# Minibinder design against a chemotaxis protein

The target is a chemotaxis protein: MKTLPVEELRELLAAVSSHGDWHLLEIETDLQQTAFLLDEAIEKLGNSFMTVYAHLMEQQAAIQLLADAGKLQVEEVAQLQVFQDNIGQEVNKVVTGMQFQDMTNQLLQRTINRVHGLKMLLQELSSHQFPMSADDEKEEIRQFIRQLNQNFDQGSQHLTGSLRKSVSQQDMATGEIDLF

The starting minibinder is: MDDDDDDDDGSRRIARRSFRILELLSERYEFIYKILSKALDDADDDDDDFKKQLKYQLKKNNKFMKILKSI

The two are predicted to dock like this:
């Protein structure tokens, strides 16, 4: 009858956990950098559109001056309306795309949280110490496994429920913003 | 591999649409510049207030065109 090679299994678990921890750290870092770059791009784009909107509002004064003086021909009024409609359509498409990128950020943060949870699990596995008694050792391992399963299930249910609710409620309306 | 699928790269789509918006804005500002310049040339009589307003709006229009080119 062969006994369970506990020391070899402990060494294997430590090696797997150490390599897994290193890779999860790299993944977490890359995901955080991706989220930062995406947020920066969205912020810069939003600031640019606010600047454009302010300039269009100021330009309306010139159009009104010309209209009050009777200096706008029917063809010129029509062309100005075409510009406004085309610009408004393109801005609306960008704003809609920015809303989808906000949902992408939420999914990215969920992924980061899942990676962090896996990292914490691997660190728990690599750092756990068991008593040397054979009977105490079996029961402590069973309790540790039950606690790991509880912690993992509770974290997974919380993340899944929150993200599903957020995506379902936000995705019901196609946002439209009329800047003109 | 479908590396040209713009639907998978939202950043490229937003950049391309932002460039198109800047082009449309530049065309609009140039169009208004031509109308303001013609109105200023035609208004040479006794309407000094109207001319001052046209010159002010023309200055603002050119300033915005410069800002758009710098983006």
């Amino acid at each position: 009858m062969k006994t369970l090679p506990v020391e070899e299994l402990r060494e294997l678990l430590a090696a797997v956990s150490s390599h897994g921890d290193w890779h999860l750290l790299e993944i977490e870092t890359d995901l955080q950098q991706t989220a930062f770059l995406l947020d920066e791009a969205i912020e810069k784009l939003g600031n640019s559109f606010m600047t454009v909107y302010a300039h269009l509002m100021e330009q309306q004064a010139a159009i009104q001056l010309l209209a009050d003086a009777g200096k706008l021909q029917v063809e010129e009024v029509a062309q100005l309306q075409v510009f406004q409609d085309n610009i408004g359509q393109e801005v609306n498409k960008v704003v809609t795309g920015m809303q989808f990128q906000d949902m992408t950020n939420q999914l990215l943060q969920r992924t980061i949280n899942r990676v962090h949870g896996l990292k914490m699990l691997l660190q728990e596995l690599s750092s756990h110490q068991f008593p040397m008694s054979a009977d105490d050792e079996k029961e402590e391992i069973r309790q540790f496994i039950r606690q790991l399963n509880q912690n993992f299930d509770q974290g997974s249910q919380h993340l899944t429920g929150s993200l599903r609710k957020s995506v379902s409620q936000q995705d019901m309306a196609t946002g439209e913003i009329d800047l003109f | 591999m479908d590396d040209d699928d713009d639907d998978d790269d939202g950043s490229r789509r937003i950049a391309r649409r932002s460039f198109r918006i800047l082009e449309l804005l530049s065309e609009r500002y140039e169009f208004i510049y031509k109308i303001l310049s013609k109105a200023l040339d035609d208004a040479d009589d006794d309407d000094d207030d109207f001319k001052k307003q046209l010159k002010y709006q023309l200055k603002k229009n050119n300033k915005f065109m410069k800002i758009l080119k710098s983006i």

All structures and effects described here are computed predictions of the binding interface, not measurements.

## Along the first helix

The first design changes the binder by Glu27→Gln, and predicted binding improves. Both side chains rest on target Phe83, so a neutral amide may simply suit that aromatic neighbor better than a carboxylate. Binder Arg28 also gains a hydrogen bond to target Gln60, while binder Ile35 and Leu36 lose touch with target Leu66. This design becomes the current lead.

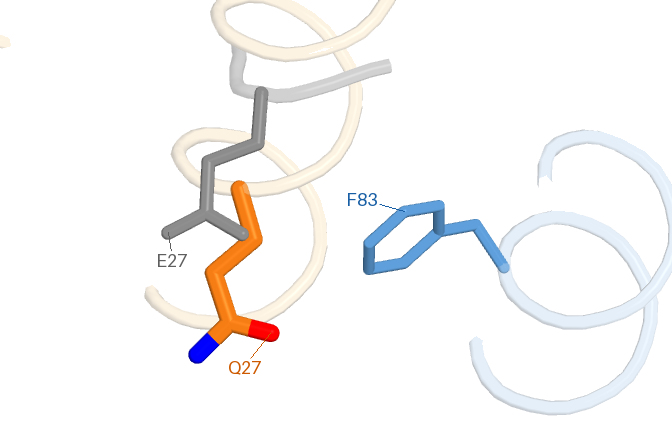
Glu27→Gln beside target Phe83, with the old side chain gray, the new one orange and the target blue. The close-ups each come from a single predicted structure, whose polar contacts are dashed; only those that persist from model to model count as bonds in the text.

Calculations indicate that Ile14→Val, Leu25→Lys, Arg28→Gln and Phe50→Arg together strongly disfavor the complex. No reliable pose emerges, and the lead is unchanged. In the lead, binder Leu25 lies against target Val52, Leu56 and Ile87, an unwelcoming place for a charge. Binder Arg28 hydrogen-bonds to target Gln59, Gln60 and Gln84, a spread that a shorter glutamine could hardly cover. Either mutation might be costly, but neither is isolated.

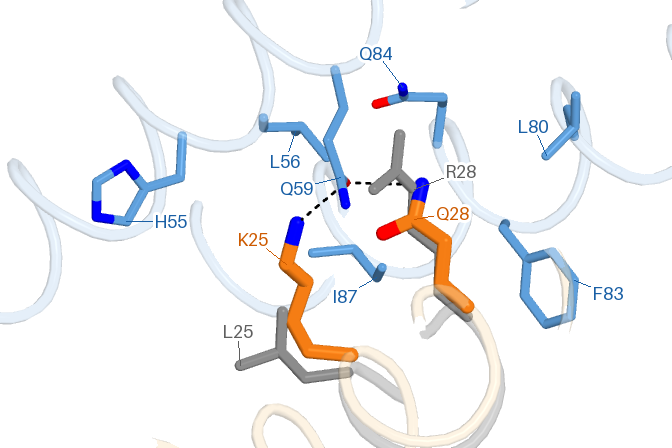
Arg28→Gln and Leu25→Lys among target residues including Leu56, Gln59, Phe83, Gln84 and Ile87.

The design with Arg13→Phe, Ile21→Lys, Leu24→Thr and Leu25→Val is expected to bind far more weakly than the current lead. Its placement is also uncertain, and it is dropped. Binder Arg13 only grazes the target, but Ile21, Leu24 and Leu25 cover a largely nonpolar strip that includes target Phe49, Val52, Leu56, Ile87 and Val91. Adding a charge and shortening two leucines probably undermines that packing.

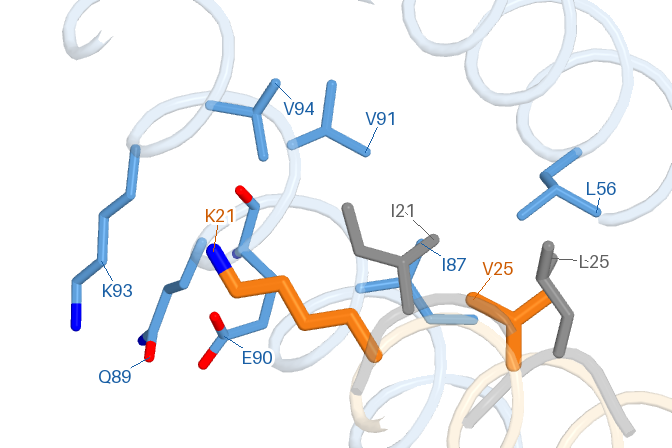
Ile21→Lys and Leu25→Val laid onto the earlier design's pose, near target Leu56, Ile87, Glu90, Val91 and Val94.

## The ends and flanks of the interface

With Asp7→Pro and Phe50→His, the target should be bound better than by the current lead. Binder Asp7 has no lasting contact, whereas proline sets its nonpolar ring against target Leu107. On the binder's second helix, His50 keeps phenylalanine's contact with target Lys71 and exchanges Leu66 for Ala69, leaving binder Leu54 to pick up Leu66. A more polar ring plausibly suits this edge, though the credit cannot be divided. Both mutations enter the lead.

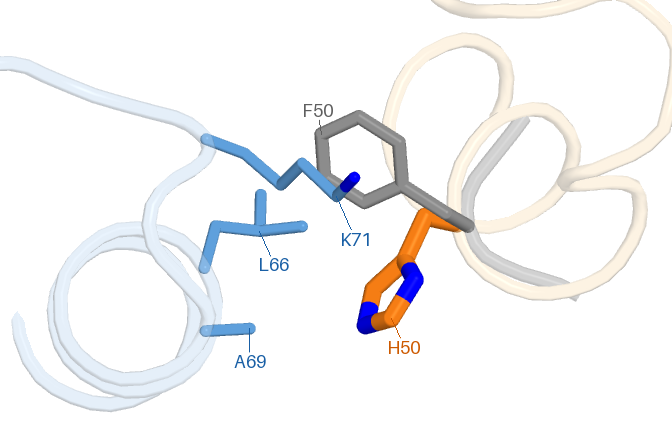
Phe50→His near target Leu66, Ala69 and Lys71.

In this model, Leu24→Met with Ile35→Leu leaves the binder much worse at binding. Met24 retains target Asn86 and Ile87 and adds Glu90. Leu35 retains target Glu76 but trades Leu72 and Leu80 for Leu66. The pose shifts, and binder Arg28 loses its hydrogen bonds to target Gln60 and Gln84, while gaining one to the Leu80 backbone. These conservative-looking mutations may therefore do their harm by reseating the helix. Neither is kept.

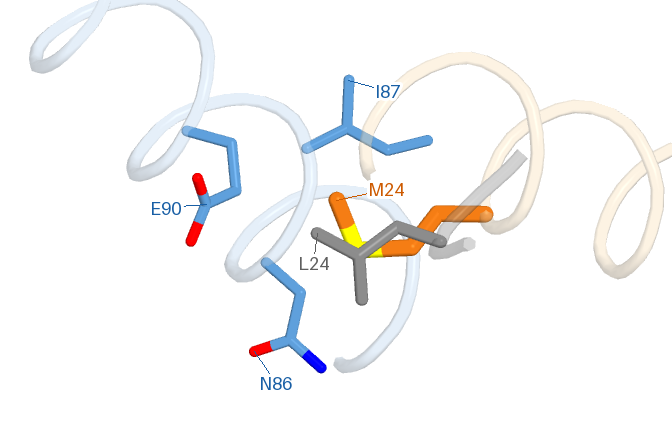
Leu24→Met beside target Asn86, Ile87 and Glu90.

For Arg17→His with Lys38→Arg, the prediction is tighter binding. Binder Arg17 forms a salt bridge with target Glu90 but also brings its positive charge close to target Lys93. Histidine, usually neutral, hydrogen-bonds to Glu90 and still touches Lys93, presumably with less repulsion. Farther along the helix, binder Lys38 only brushes target Gln73, whereas arginine forms a salt bridge with target Glu76. Either could explain the gain, and both are carried forward.

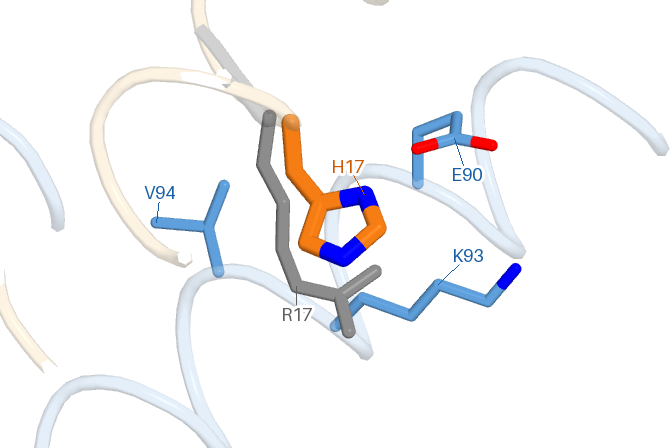
Arg17→His beside target Glu90, Lys93 and Val94.

## Packing by the two helices

Changing the binder by Gln57→His and Phe64→Asn has no net effect on computed binding. His57 settles against target Ala61 and Ala62, where glutamine makes only glancing contact. Asn64 touches target His55, whereas phenylalanine has no consistent partner. These gains may be too superficial to matter, or offset as binder Ser18 and Ile21 leave target Phe49. The lead stands.

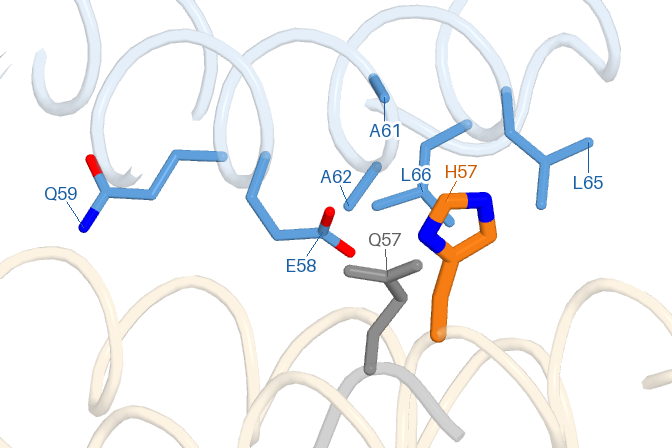
Gln57→His near target Glu58, Gln59, Ala61, Ala62 and Leu65.

The calculations find that Ser18→Ile, Phe31→Leu, Ile35→Ala and Phe64→Asn together favor the complex. Binder Ser18 touches target Phe49, while the larger, nonpolar isoleucine reaches Leu45, Ser48 and Val94. Leu31 keeps target Gln79 and Leu80 but gives up Glu76 and Phe83, and Ala35 all but withdraws from target Leu72, Glu76 and Leu80. Asn64 again meets target His55.

Better hydrophobic packing at binder position 18 is a plausible source of the gain, and less bulk at 31 and 35 may help the helix settle. No mutation is tested alone, and all four join the lead.

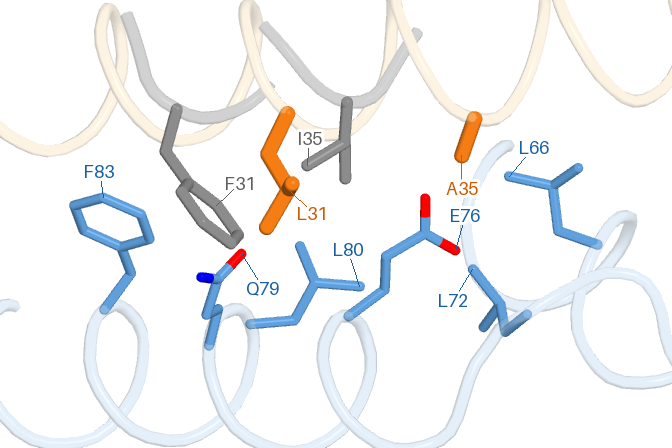
Phe31→Leu and Ile35→Ala near target Leu66, Leu72, Glu76, Gln79, Leu80 and Phe83.

## The middle of the binding face

The design with Ile14→Val, Leu24→Met, Leu25→Ala and Leu31→Ile appears, in prediction, to bind less strongly than the current lead. Val14 loses target Gln101, while Met24 adds target Glu90 and Ile31 adds target Glu76 and Phe83. Ala25 keeps the backbone hydrogen bond to target Gln59 but sheds leucine's packing on Val52, His55, Leu56 and Ile87. The additions apparently fail to repay such losses, and the design is set aside.

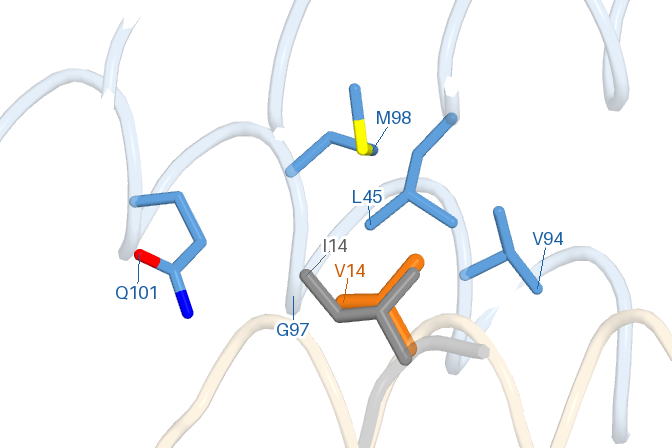
Ile14→Val near target Leu45, Val94, Gly97, Met98 and Gln101.

After Leu25→Ala alone, the target is expected to be bound less well than by the current lead. Alanine touches only target Leu56, losing Val52, His55, Ile87 and the hydrogen bond to Gln59. Binder Ile21 also slips off target Val52. This isolates a real cost within the model, probably because a methyl group cannot fill the hydrophobic space that leucine occupies. Leu25 stays.

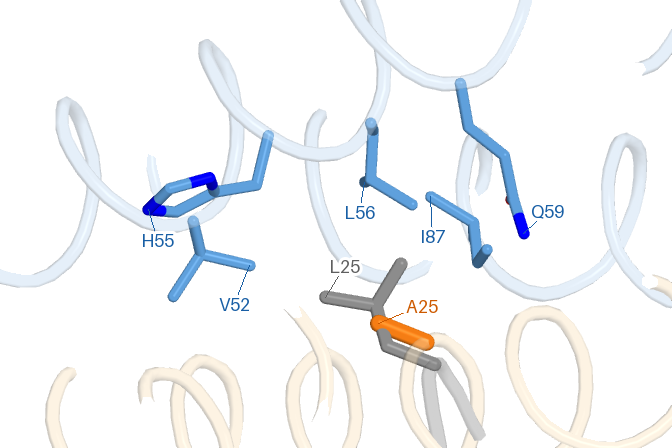
Leu25→Ala among target Val52, His55, Leu56, Gln59 and Ile87.

In the model, Gln53→Arg with Gln57→His leaves the binder no better or worse at binding. Arg53 leans on target Leu65 just as glutamine does. His57 keeps target Ala62, trades Leu65 for Ala61 and hydrogen-bonds to Glu58. An exposed hydrogen bond competes with water, which may be why it brings no clear benefit. The lead keeps both glutamines.

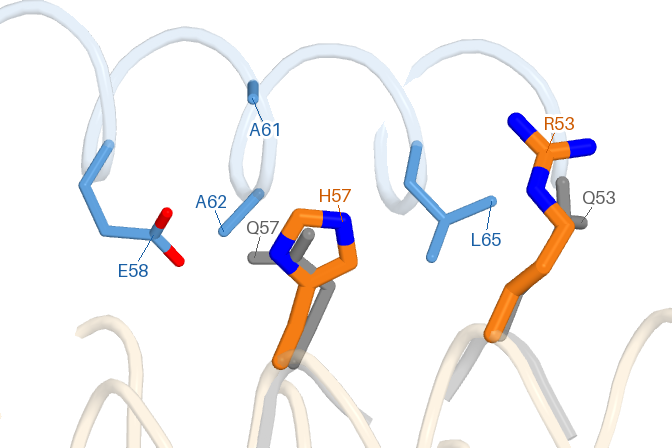
Gln57→His and Gln53→Arg near target Glu58, Ala61, Ala62 and Leu65.

For Ile18→Leu, Leu24→Phe, Arg28→Leu and Leu31→Ala, the prediction is much looser binding. The model cannot place this binder with confidence, so explanations rest on the lead, which is retained. Leucine cannot reproduce binder Arg28's hydrogen bonds to target Gln59 and Gln84. Phenylalanine may crowd target Phe83, Asn86 and Ile87, and alanine probably falls short of target Gln79 and Leu80. The individual costs are unknown.

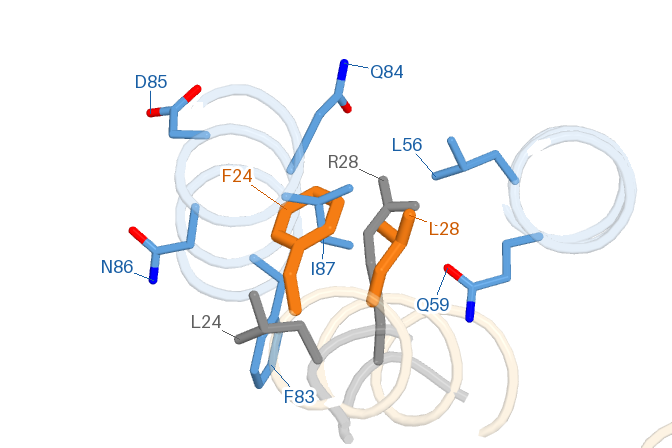
Arg28→Leu and Leu24→Phe laid onto the earlier design's pose, near target Leu56, Gln59, Phe83, Gln84, Asn86 and Ile87.

## Around target His55 and Glu58

Changing the binder by Lys55→Glu and Leu68→Met leaves predicted binding about the same. Binder position 55 has no steady contact with either charge, and Met68 rests on target His55 as leucine does. Binder Arg20 gains a salt bridge to target Glu90, without evident benefit. Neither mutation is adopted.

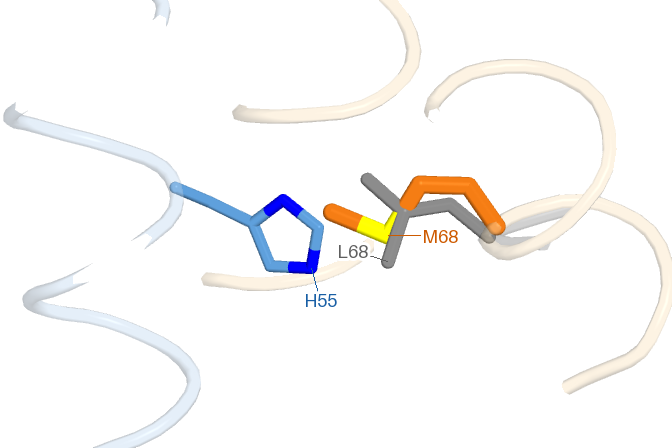
Leu68→Met beside target His55.

Calculations indicate that Lys60→Arg is neutral toward complex formation. Both side chains form a salt bridge with target Glu58, so either positive group seems to serve. The lead keeps lysine.

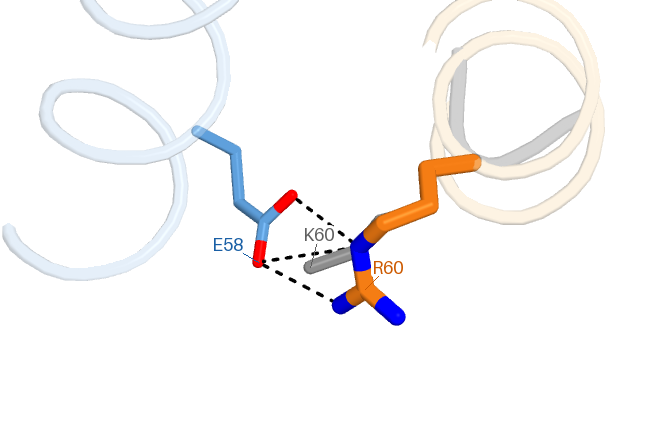
Lys60→Arg beside target Glu58.

The design with Leu25→Ala and Leu68→Met is predicted to bind far less strongly than the current lead. Ala25 again touches only target Leu56. Met68 keeps target His55 and reaches Val52, but evidently cannot stand in for Leu25. The contacts do not explain why the loss exceeds that of Leu25→Ala alone. The pair is discarded.

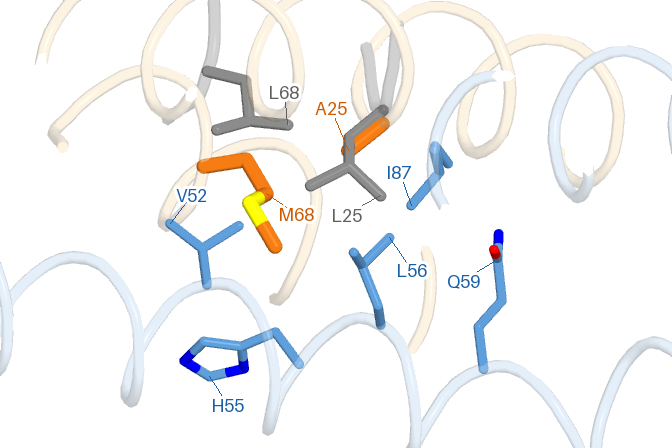
Leu25→Ala and Leu68→Met around target Val52, His55, Leu56, Gln59 and Ile87.

## The resulting binder

The best design overall carries Asp7→Pro, Arg17→His, Ser18→Ile, Glu27→Gln, Phe31→Leu, Ile35→Ala, Lys38→Arg, Phe50→His and Phe64→Asn. Its interface is modelled with confidence, and its predicted binding is far better than the starting design's.

Its sequence is: MDDDDDPDDGSRRIARHIFRILELLSQRYELIYKALSRALDDADDDDDDHKKQLKYQLKKNNKNMKILKSI

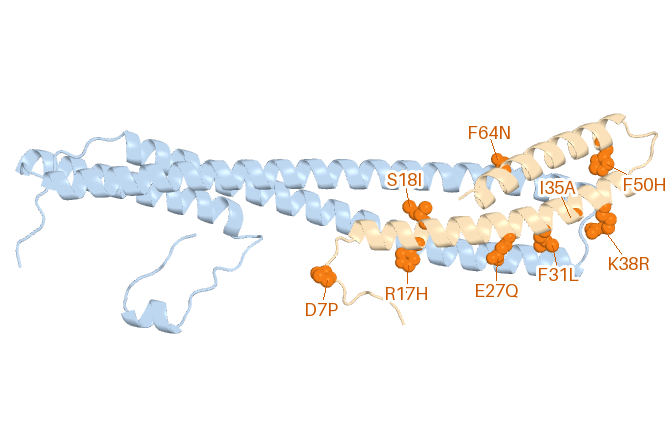
The whole final complex, with the target pale blue, the binder pale orange and side chains that differ from the start as orange spheres.

## What this target wants

The predictions favor a first helix with an aliphatic face, made of binder Ile14, Ile18, Ile21, Leu24 and Leu25, against target Leu45, Val52, Leu56, Ile87, Val91 and Val94. Leu25 has the firmest support, since alanine costs predicted binding on its own and every design replacing it fares worse. Binder Arg28 supplies a long hydrogen-bond donor for target Gln59 and Gln84.

Around this core, the predictions favor neutral Gln27 beside target Phe83, His17 between target Glu90 and Lys93, and Arg38 opposite target Glu76. Leucine at binder position 31 and alanine at 35 suffice, although these choices, like His17 and Arg38, are tested only in combination. The second helix appears more tolerant, accepting the mutations tried at 53, 55, 57 and 60, with either lysine or arginine facing target Glu58.

The models argue against shrinking Leu25 and, less directly, against putting charge at binder positions 21 or 25 or replacing Leu24 or Arg28, changes seen only in combinations that fare poorly.